Side chain swaps in a nanobody against a Wenyingzhuangia repeat domain protein

The target, a bacterial repeat domain-containing protein from Wenyingzhuangia: MKRLLFISIFALFLTSCIKDDDDCNLNYRFDTLPVESITLPSSFELNEKYDITINYNLPNSSHNFYQLYFEHNNKERIVAVISYVNEDVSATGPVINKDYTFKLTAAQEDEYIFKIWKGKDENDDDIYETFTVPVIDSSQN

The starting nanobody: QVQLQESGGGLVQAGGSLRLSCAASGSNSSSSPMGWYRQAPGKQREFVAISLDPGDLYAGSVKGRFTISRDNAKNTVYLQMNSLEPEDTAVYYCNVFKFGKDYWGQGTQVTVSA

The predicted pose of the binder on its target:
């Protein structure tokens, strides 16, 4: 009796989204995901272009990649991942590890200070891991 | 601080069209996600659309009738609403998501008469 109820509940859940196409209204919101790692060269050459790769995790099936967060603050570059989250999908399934590659022209002189976002601490303050990449200007007289 | 200003709401008869706009100011948020939500009286705020690249997302109830678009030069998002129905009556809110925080405009009223 109780085991049959679990099967019936599962079947009813699946059929609730099939009736009338308009009844399956999906709700979305944005979220910020931490960057697990960033691959950087030991130095940049001034005005040269680079492919920069970050690694991040989708924590469950409700998260989808939306875009790179890339904020300029003087020499600092703050890096995170923005996801859009389907709130009507069960948050199940394994963590999915992903790479994302973007292009950067090293137009900043002297150095870049990359800050990859690692989440928040217990006081709701942002946690960063910091990497400094010097910029070499081989065109100097 | 991000500040949002919605406009374009009003009263329209069923089957009509409106175009909402939302200008964002006061930040470096040109790359920030933007979307539209709505709230009918006595109901919770619900998702309407978010701008993606490629492919925008829509609530099922508005898909095919509403079109979201973005002008990055003006840091402005638009919602073209066609074939409006009385159930679309709500206050429409612009949303910008910046680094773990949602910013909201004051809202613009859309009223669809039968």
């Amino acid at each position: 009796m109780k085991r049959l109820l679990f099967i019936s509940i599962f079947a009813l859940f699946l059929t609730s989204c099939i009736k009338d196409d308009d009844d399956c209204n999906l709700n979305y919101r944005f979220d910020t995901l931490p960057v697990e790692s960033i691959t950087l060269p030991s130095s940049f050459e001034l005005n040269e272009k680079y492919d920069i790769t970050i690694n991040y995790n989708l924590p469950n099936s409700s998260h989808n990649f939306y875009q790179l967060y890339f904020e300029h603050n003087n020499k600092e570059r703050i890096v995170a991942v923005i996801s859009y989250v389907n709130e009507d999908v069960s948050a199940t399934g394994p963590v999915i590890n992903k790479d994302y590659t973007f292009k950067l022209t090293a137009a900043q002189e002297d150095e870049y200070i990359f800050k990859i976002w690692k989440g928040k601490d217990e006081n709701d303050d942002d946690i960063y891991e910091t990497f400094t990449v010097p910029v070499i200007d081989s065109s100097q007289n | 601080q991000v500040q949002l200003q919605e406009s374009g709401g009003g009263l329209v008869q069923a089957g009509g069209s409106l175009r909402l706009s939302c200008a964002a100011s006061g930040s470096n948020s040109s790359s920030s996600p933007m979307g539209w939500y709505r709230q009918a009286p006595g109901k919770q705020r619900e998702f309407v659309a978010i701008s993606l690249d490629p492919g925008d997302l829509y609530a099922g109830s508005v898909k095919g009738r509403f079109t979201i678009s973005r002008d990055n030069a003006k840091n402005t998002v638009y919602l073209q609403m066609n074939s409006l129905e009385p159930e679309d009556t709500a206050v429409y809110y612009c949303n910008v998501f910046k680094f773990g925080k949602d910013y909201w405009g004051q809202g613009t009223q859309v009223t669809v008469s039968a």

The site lay mostly on the target's strands, taking in Tyr28 through Thr32, Tyr66, Gln67, Tyr69, Ile78, Ala80, Ile82, Tyr84, Trp117, Lys120, Asp126 and Tyr128, plus loop residues Asn25 to Asn27. Numbering is sequential along each chain, with no antibody scheme applied. All structures and binding outcomes here came from computer prediction, and none was measured. Each round made one swap in the template, meaning the best nanobody so far.

Round 1 swapped Asn95 to Gly in CDR3. The starting design had no reliable docked position, so the asparagine had no known partners. With glycine in place, the target was predicted to be engaged about as well as before, and the template stayed. Gly95 made no consistent contact, and the lost amide had apparently contributed little.

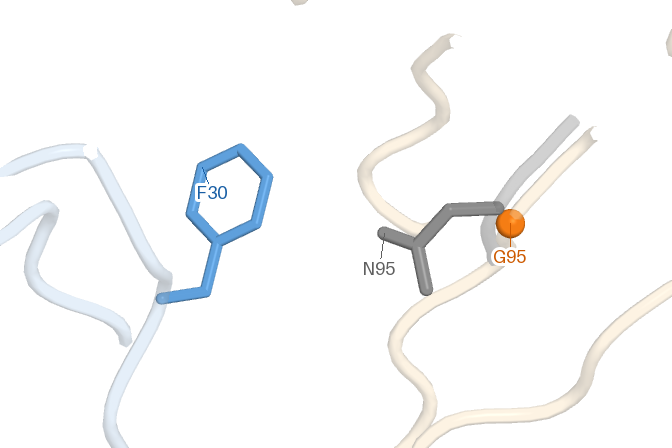
Asn95 to Gly with target Phe30, showing the old side chain in gray, the new in orange and target residues in blue. Dashes in these pictures mark polar contacts in a single prediction; a bond that most other predictions lack is treated as absent in the text.

Round 2 changed Lys98 to Tyr, also in CDR3, where the lysine's contacts were equally uncertain. Against the template, the variant was predicted to bind more weakly and was dropped. It had no dependable pose either, so contacts could not explain why trading a positive charge for a ring hurt.

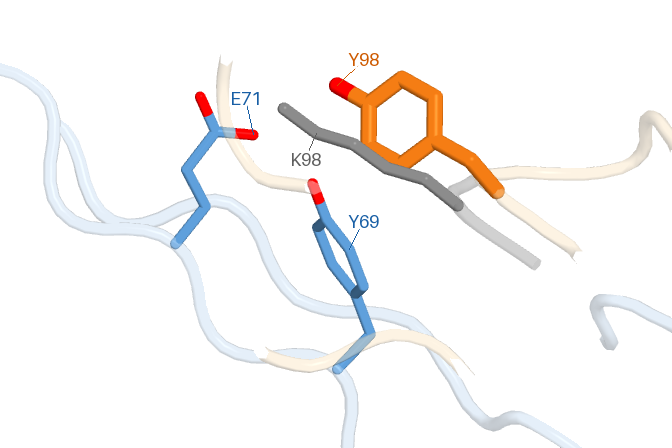
Lys98 to Tyr with target Tyr69 and Glu71.

Round 3 tried Leu57 to Tyr in CDR2, another residue without assignable partners. The predicted interface was likely worse than the template's, so leucine stayed. The larger, more polar side chain left the docking unresolved and the cause unclear.

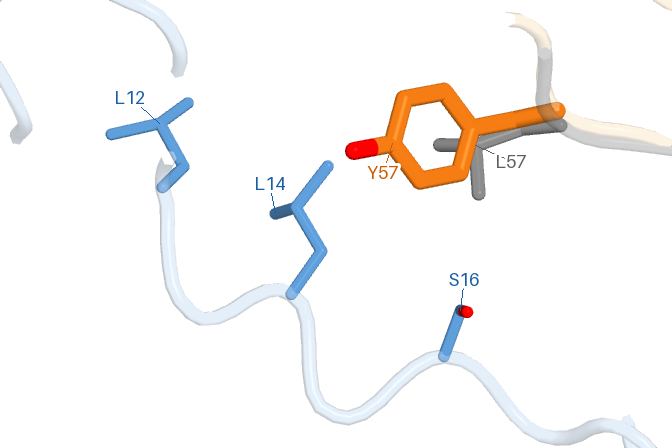
Leu57 to Tyr, with the old binder overlaid on the new pose, beside target Leu12, Leu14 and Ser16.

Round 4 swapped Leu52 to Ile in CDR2, with the leucine's partners still unknown. The modelled nanobody engaged the target less well, and the swap was discarded. Isoleucine has the same volume but branches closer to the backbone. Shape may have mattered, though there was no trustworthy pose to check.

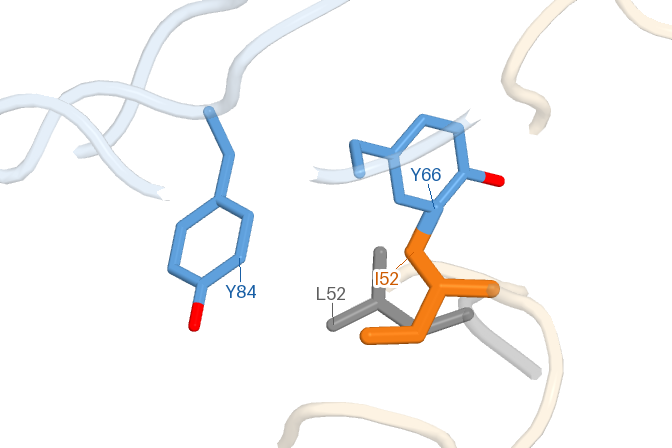
Leu52 to Ile with target Tyr66 and Tyr84.

Round 5 changed Pro33 to Ala in CDR1, where the proline had no established contacts. This variant was predicted to bind far more tightly and became the template. The complex now had a credible pose, with Ala33 against target Phe30 and Tyr66. Proline restricts the backbone and lacks an amide hydrogen, so removing it may have let the loop settle against those rings.

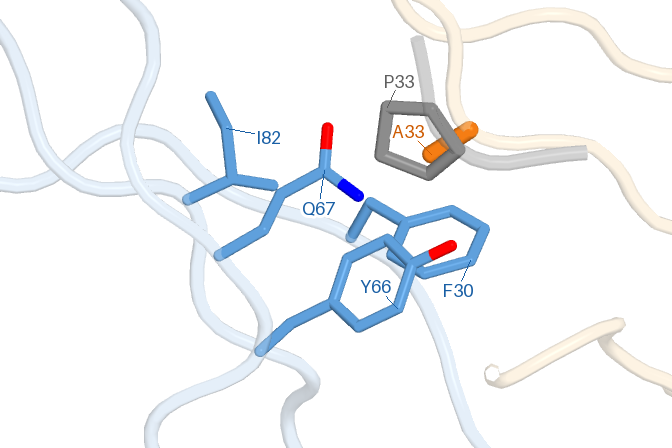
Pro33 to Ala with target Phe30, Tyr66, Gln67 and Ile82.

Round 6 tried Asn95 to Tyr. In the new template, the asparagine just grazed target Phe30. The computed interface was likely worse, and Asn95 was retained. Tyrosine did press against Phe30, but the nanobody shifted: its Ile50 left target Tyr28 and Tyr84, and its Phe99 left target Tyr128. Since glycine had been harmless earlier, the trouble was probably bulk, which bought a local contact at the expense of the wider fit.

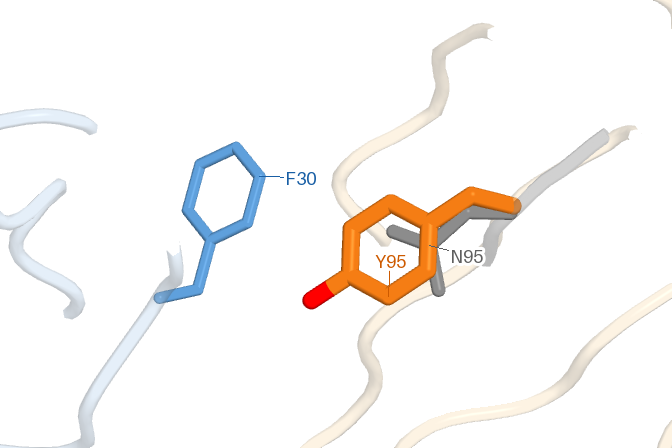
Asn95 to Tyr, with the old binder overlaid on the new pose, beside target Phe30.

Round 7 swapped Phe97 to Lys in CDR3. The ring had rested on target Phe30, Asp31 and Ile82. With lysine there, predicted engagement was far worse, and the swap was rejected. The model could no longer place the nanobody with confidence. Although an aspartate was nearby, a flexible, charged chain was probably a poor substitute for a flat ring between greasy neighbours.

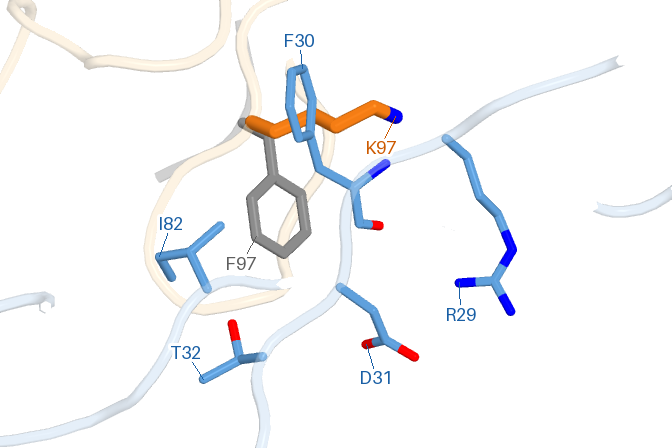
Phe97 to Lys, overlaid on the earlier pose, with target Arg29, Phe30, Asp31, Thr32 and Ile82.

Round 8 changed Leu57 to Val. The leucine had bridged target Tyr28 and Tyr84. The variant was expected to bind more weakly than the template and was set aside. Valine touched only Tyr28, while binder Ile50 also lost Tyr84 and binder Phe47 lost target Asn27. Valine seemed too short to span the tyrosines, though tyrosine's earlier result suggested that length alone was not enough.

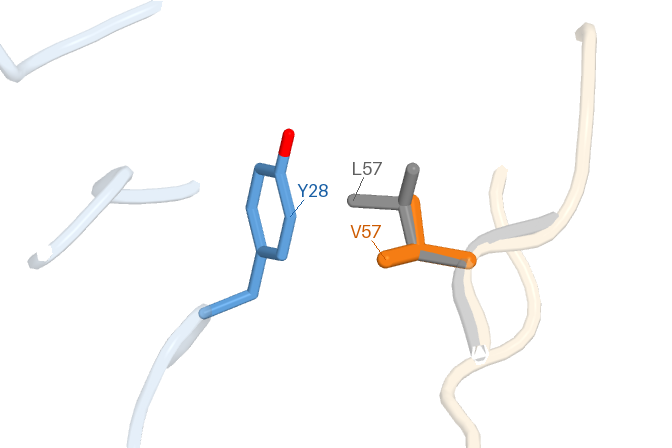
Leu57 to Val, with the old binder overlaid on the new pose, beside target Tyr28.

Round 9 tried Gly100 to Val in CDR3. The glycine's backbone had been hydrogen bonded to target Thr32. The predicted interface was far better, and this variant took over as template. Val100 nestled against target Thr32, Trp117 and Lys120, and the backbone bond to Thr32 now came from binder Phe99. Valine probably covered surface that glycine left bare, including the tryptophan ring, and may also have stiffened the loop.

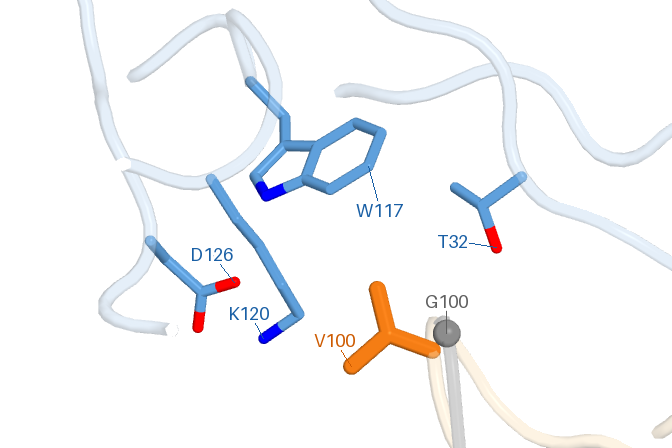
Gly100 to Val with target Thr32, Trp117, Lys120 and Asp126.

Round 10 swapped Ala59 to Met in CDR2, where alanine only brushed target Leu26. The target was engaged about equally well in the model, so the template was unchanged. Methionine made the same marginal contact, suggesting an edge position where extra length found little to bury.

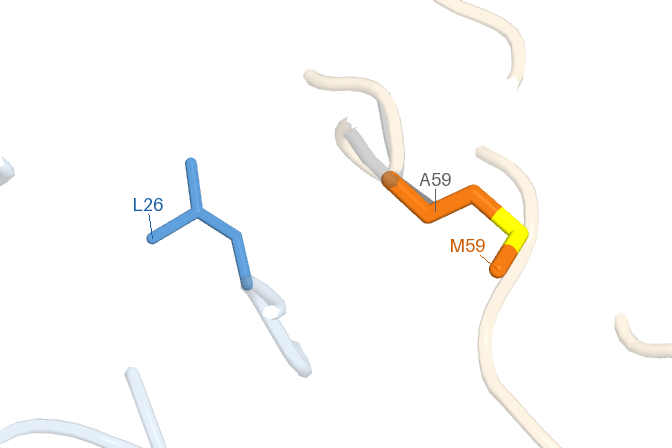
Ala59 to Met with target Leu26.

Round 11 changed Leu52 to Pro. By now the leucine sat among target Phe30, Tyr66 and Tyr84. Predicted binding was weaker than the template's, and leucine was kept. Proline held on to the tyrosines but missed Phe30. Its ring folds back onto the backbone, so it probably lacked the reach to fill this aromatic cluster.

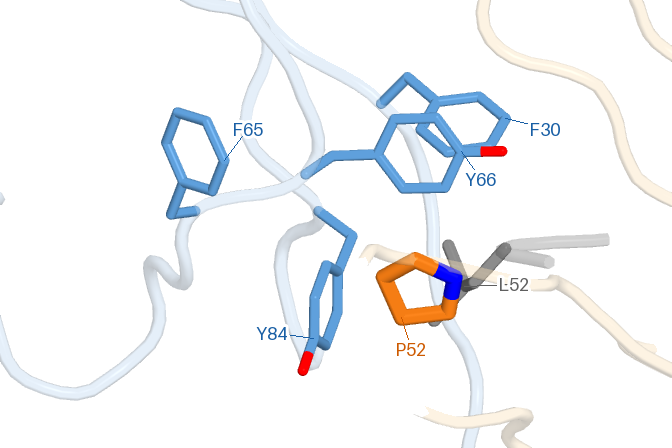
Leu52 to Pro with target Phe30, Phe65, Tyr66 and Tyr84.

Round 12 tried Phe99 to Leu in CDR3. The phenylalanine had lain against target Thr32, Tyr69, Ile78, Ala80, Trp117 and Tyr128, besides making its backbone bond to Thr32. The modelled interface was likely worse, and the swap went no further. Leucine reached only Tyr69 and Trp117, and the backbone bond passed to binder Val100. This broad, largely hydrophobic pocket apparently needed the area of a full ring.

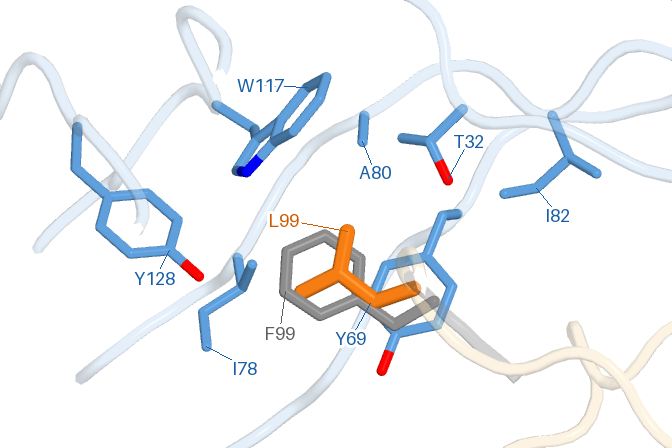
Phe99 to Leu with target Thr32, Tyr69, Ile78, Ala80, Ile82, Trp117 and Tyr128.

Round 13 swapped Leu52 to Phe, again at the residue touching target Phe30, Tyr66 and Tyr84. Predicted engagement was far worse, so the template stood. No reliable pose remained, perhaps because a rigid ring overfilled the space. With isoleucine and proline also falling short, the position appeared to need leucine's particular size and shape.

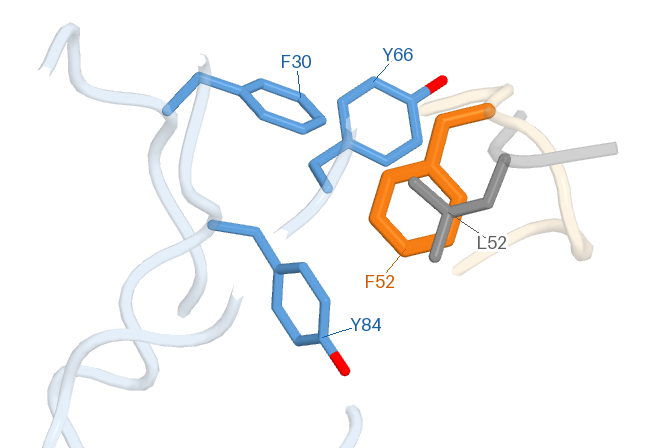
Leu52 to Phe with target Phe30, Tyr66 and Tyr84.

Round 14 changed Leu57 to Ile, at the bridge between target Tyr28 and Tyr84. Variant and template were predicted to bind about the same, and leucine stayed. Isoleucine reached both rings, although a backbone hydrogen bond from binder Ser51 to target Tyr66 disappeared. Unlike position 52, this one seemed to accept either branching pattern in an aliphatic chain of leucine's size.

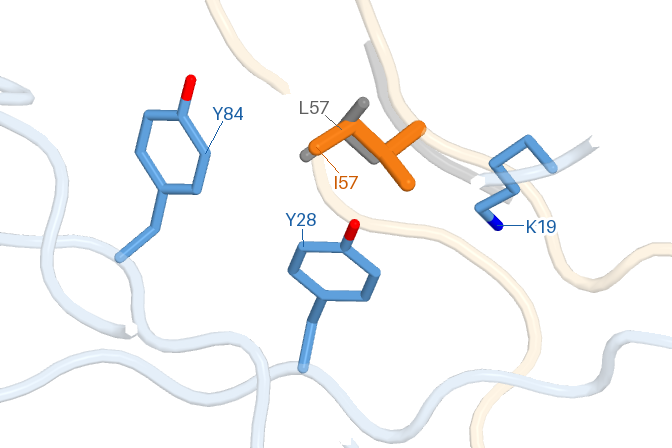
Leu57 to Ile with target Lys19, Tyr28 and Tyr84.

Round 15 tried Ile50 to Thr in CDR2. The isoleucine had been wedged against target Tyr28, Phe30 and Tyr84. The computed interface was far worse, and the variant was discarded. Threonine kept only Phe30. Binder Ser51 also lost its backbone bond to target Tyr66, and binder Phe99 came off target Ile78. A shorter side chain carrying a hydroxyl probably both underfilled this spot and suited its nonpolar surroundings poorly.

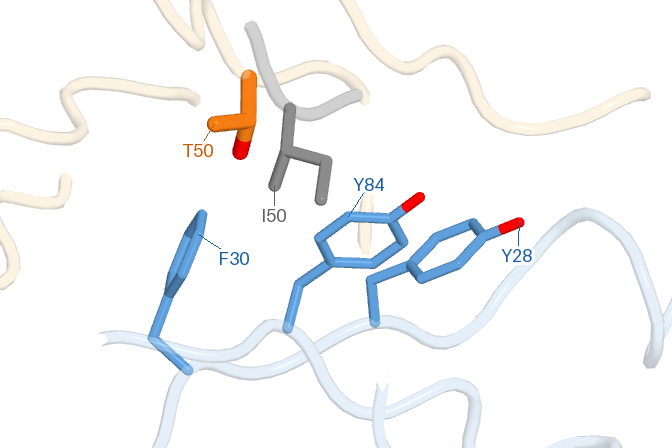
Ile50 to Thr with target Tyr28, Phe30 and Tyr84.

Round 16 swapped Phe97 to His, at the ring lying on target Phe30, Asp31 and Ile82. With histidine in place, the target was predicted to be better engaged, and the variant became the template. His97 kept those partners and added a hydrogen bond to target Thr32, while binder Phe99 gave up its packing against that threonine. Histidine likely offered what lysine could not, a polar group on a flat ring that still fitted.

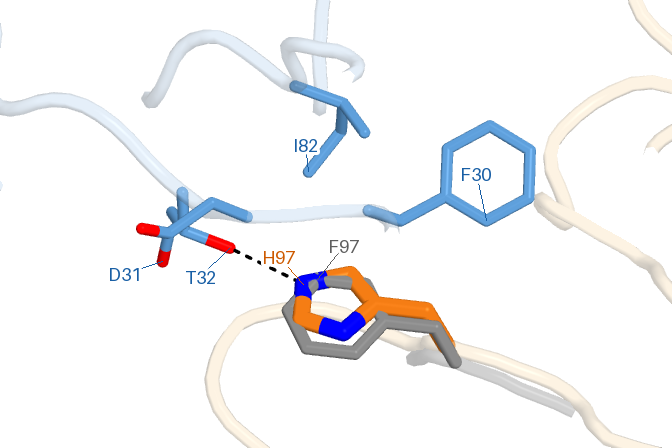
Phe97 to His with target Phe30, Asp31, Thr32 and Ile82.

Round 17 changed Ile50 to Val, where isoleucine still contacted target Tyr28, Phe30 and Tyr84. The variant was expected to bind more weakly and was not kept. Like threonine, valine touched only Phe30, which pointed to isoleucine's extra carbon as the link to the tyrosines. The milder penalty fitted the idea that threonine's polarity had been an added cost, though the templates differed.

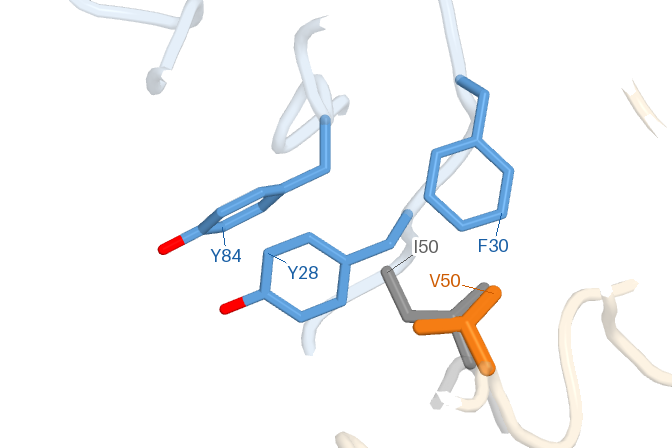
Ile50 to Val with target Tyr28, Phe30 and Tyr84.

Round 18 tried Ala33 to Leu. The alanine had been tucked against target Phe30 and Tyr66. The predicted interface was about equal to the template's, so alanine remained. Leucine additionally reached target Ile82, binder Asp53 gained a backbone hydrogen bond to target Tyr66, and binder Phe99 regained its packing with target Thr32. However, binder Ile50, His97 and Phe99 lost target Tyr84, Ile82 and Ala80 respectively. The gains and losses apparently cancelled.

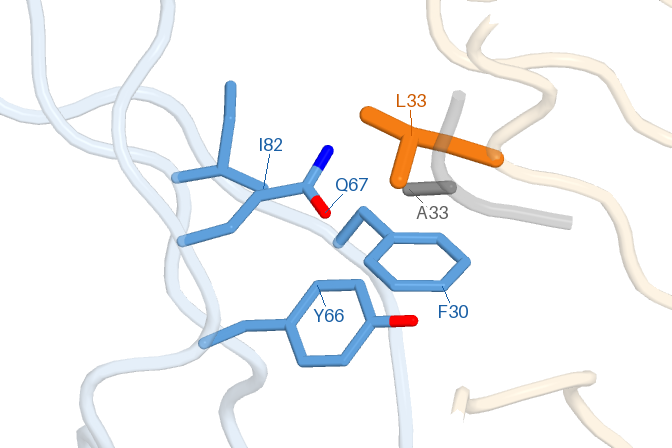
Ala33 to Leu with target Phe30, Tyr66, Gln67 and Ile82.

The best design overall carried Pro33 to Ala, Gly100 to Val and Phe97 to His. It had a confidently modelled interface and was predicted to bind far better than the start.

Its sequence: QVQLQESGGGLVQAGGSLRLSCAASGSNSSSSAMGWYRQAPGKQREFVAISLDPGDLYAGSVKGRFTISRDNAKNTVYLQMNSLEPEDTAVYYCNVHKFVKDYWGQGTQVTVSA

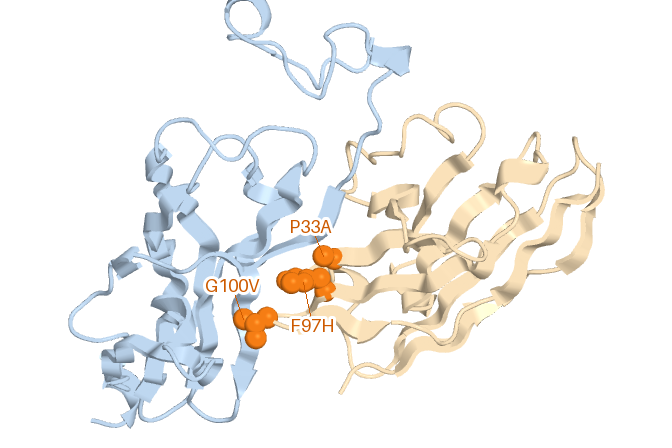
The whole final complex, with the target in pale blue, the binder in pale orange and side chains that differ from the start as orange spheres.

For this target, the predictions favored closely fitted aliphatic side chains over the aromatic patch of Tyr28, Phe30, Tyr66 and Tyr84. On the binder, that meant Ile at 50, Leu at 52, Leu or Ile at 57, and Ala or Leu instead of Pro at 33. The framework supported this patch in the model, though it was never varied: binder Phe47 lay against target Asn27 and Tyr28, binder Tyr37 hydrogen bonded to the backbone of target Tyr28, and binder Arg70 to target Tyr66.

In CDR3, the predictions favored His at 97 to combine ring packing with a hydrogen bond to target Thr32, Phe at 99 to fill the pocket around target Tyr69, Ile78, Ala80, Trp117 and Tyr128, and Val at 100 to cover target Thr32, Trp117 and Lys120. They argued against shortening binder residues 50, 57 or 99, replacing Leu52, putting lysine at 97 or putting tyrosine at 95. Tyrosine at 57 or 98 also fared worse, but was tried only before the pose had settled.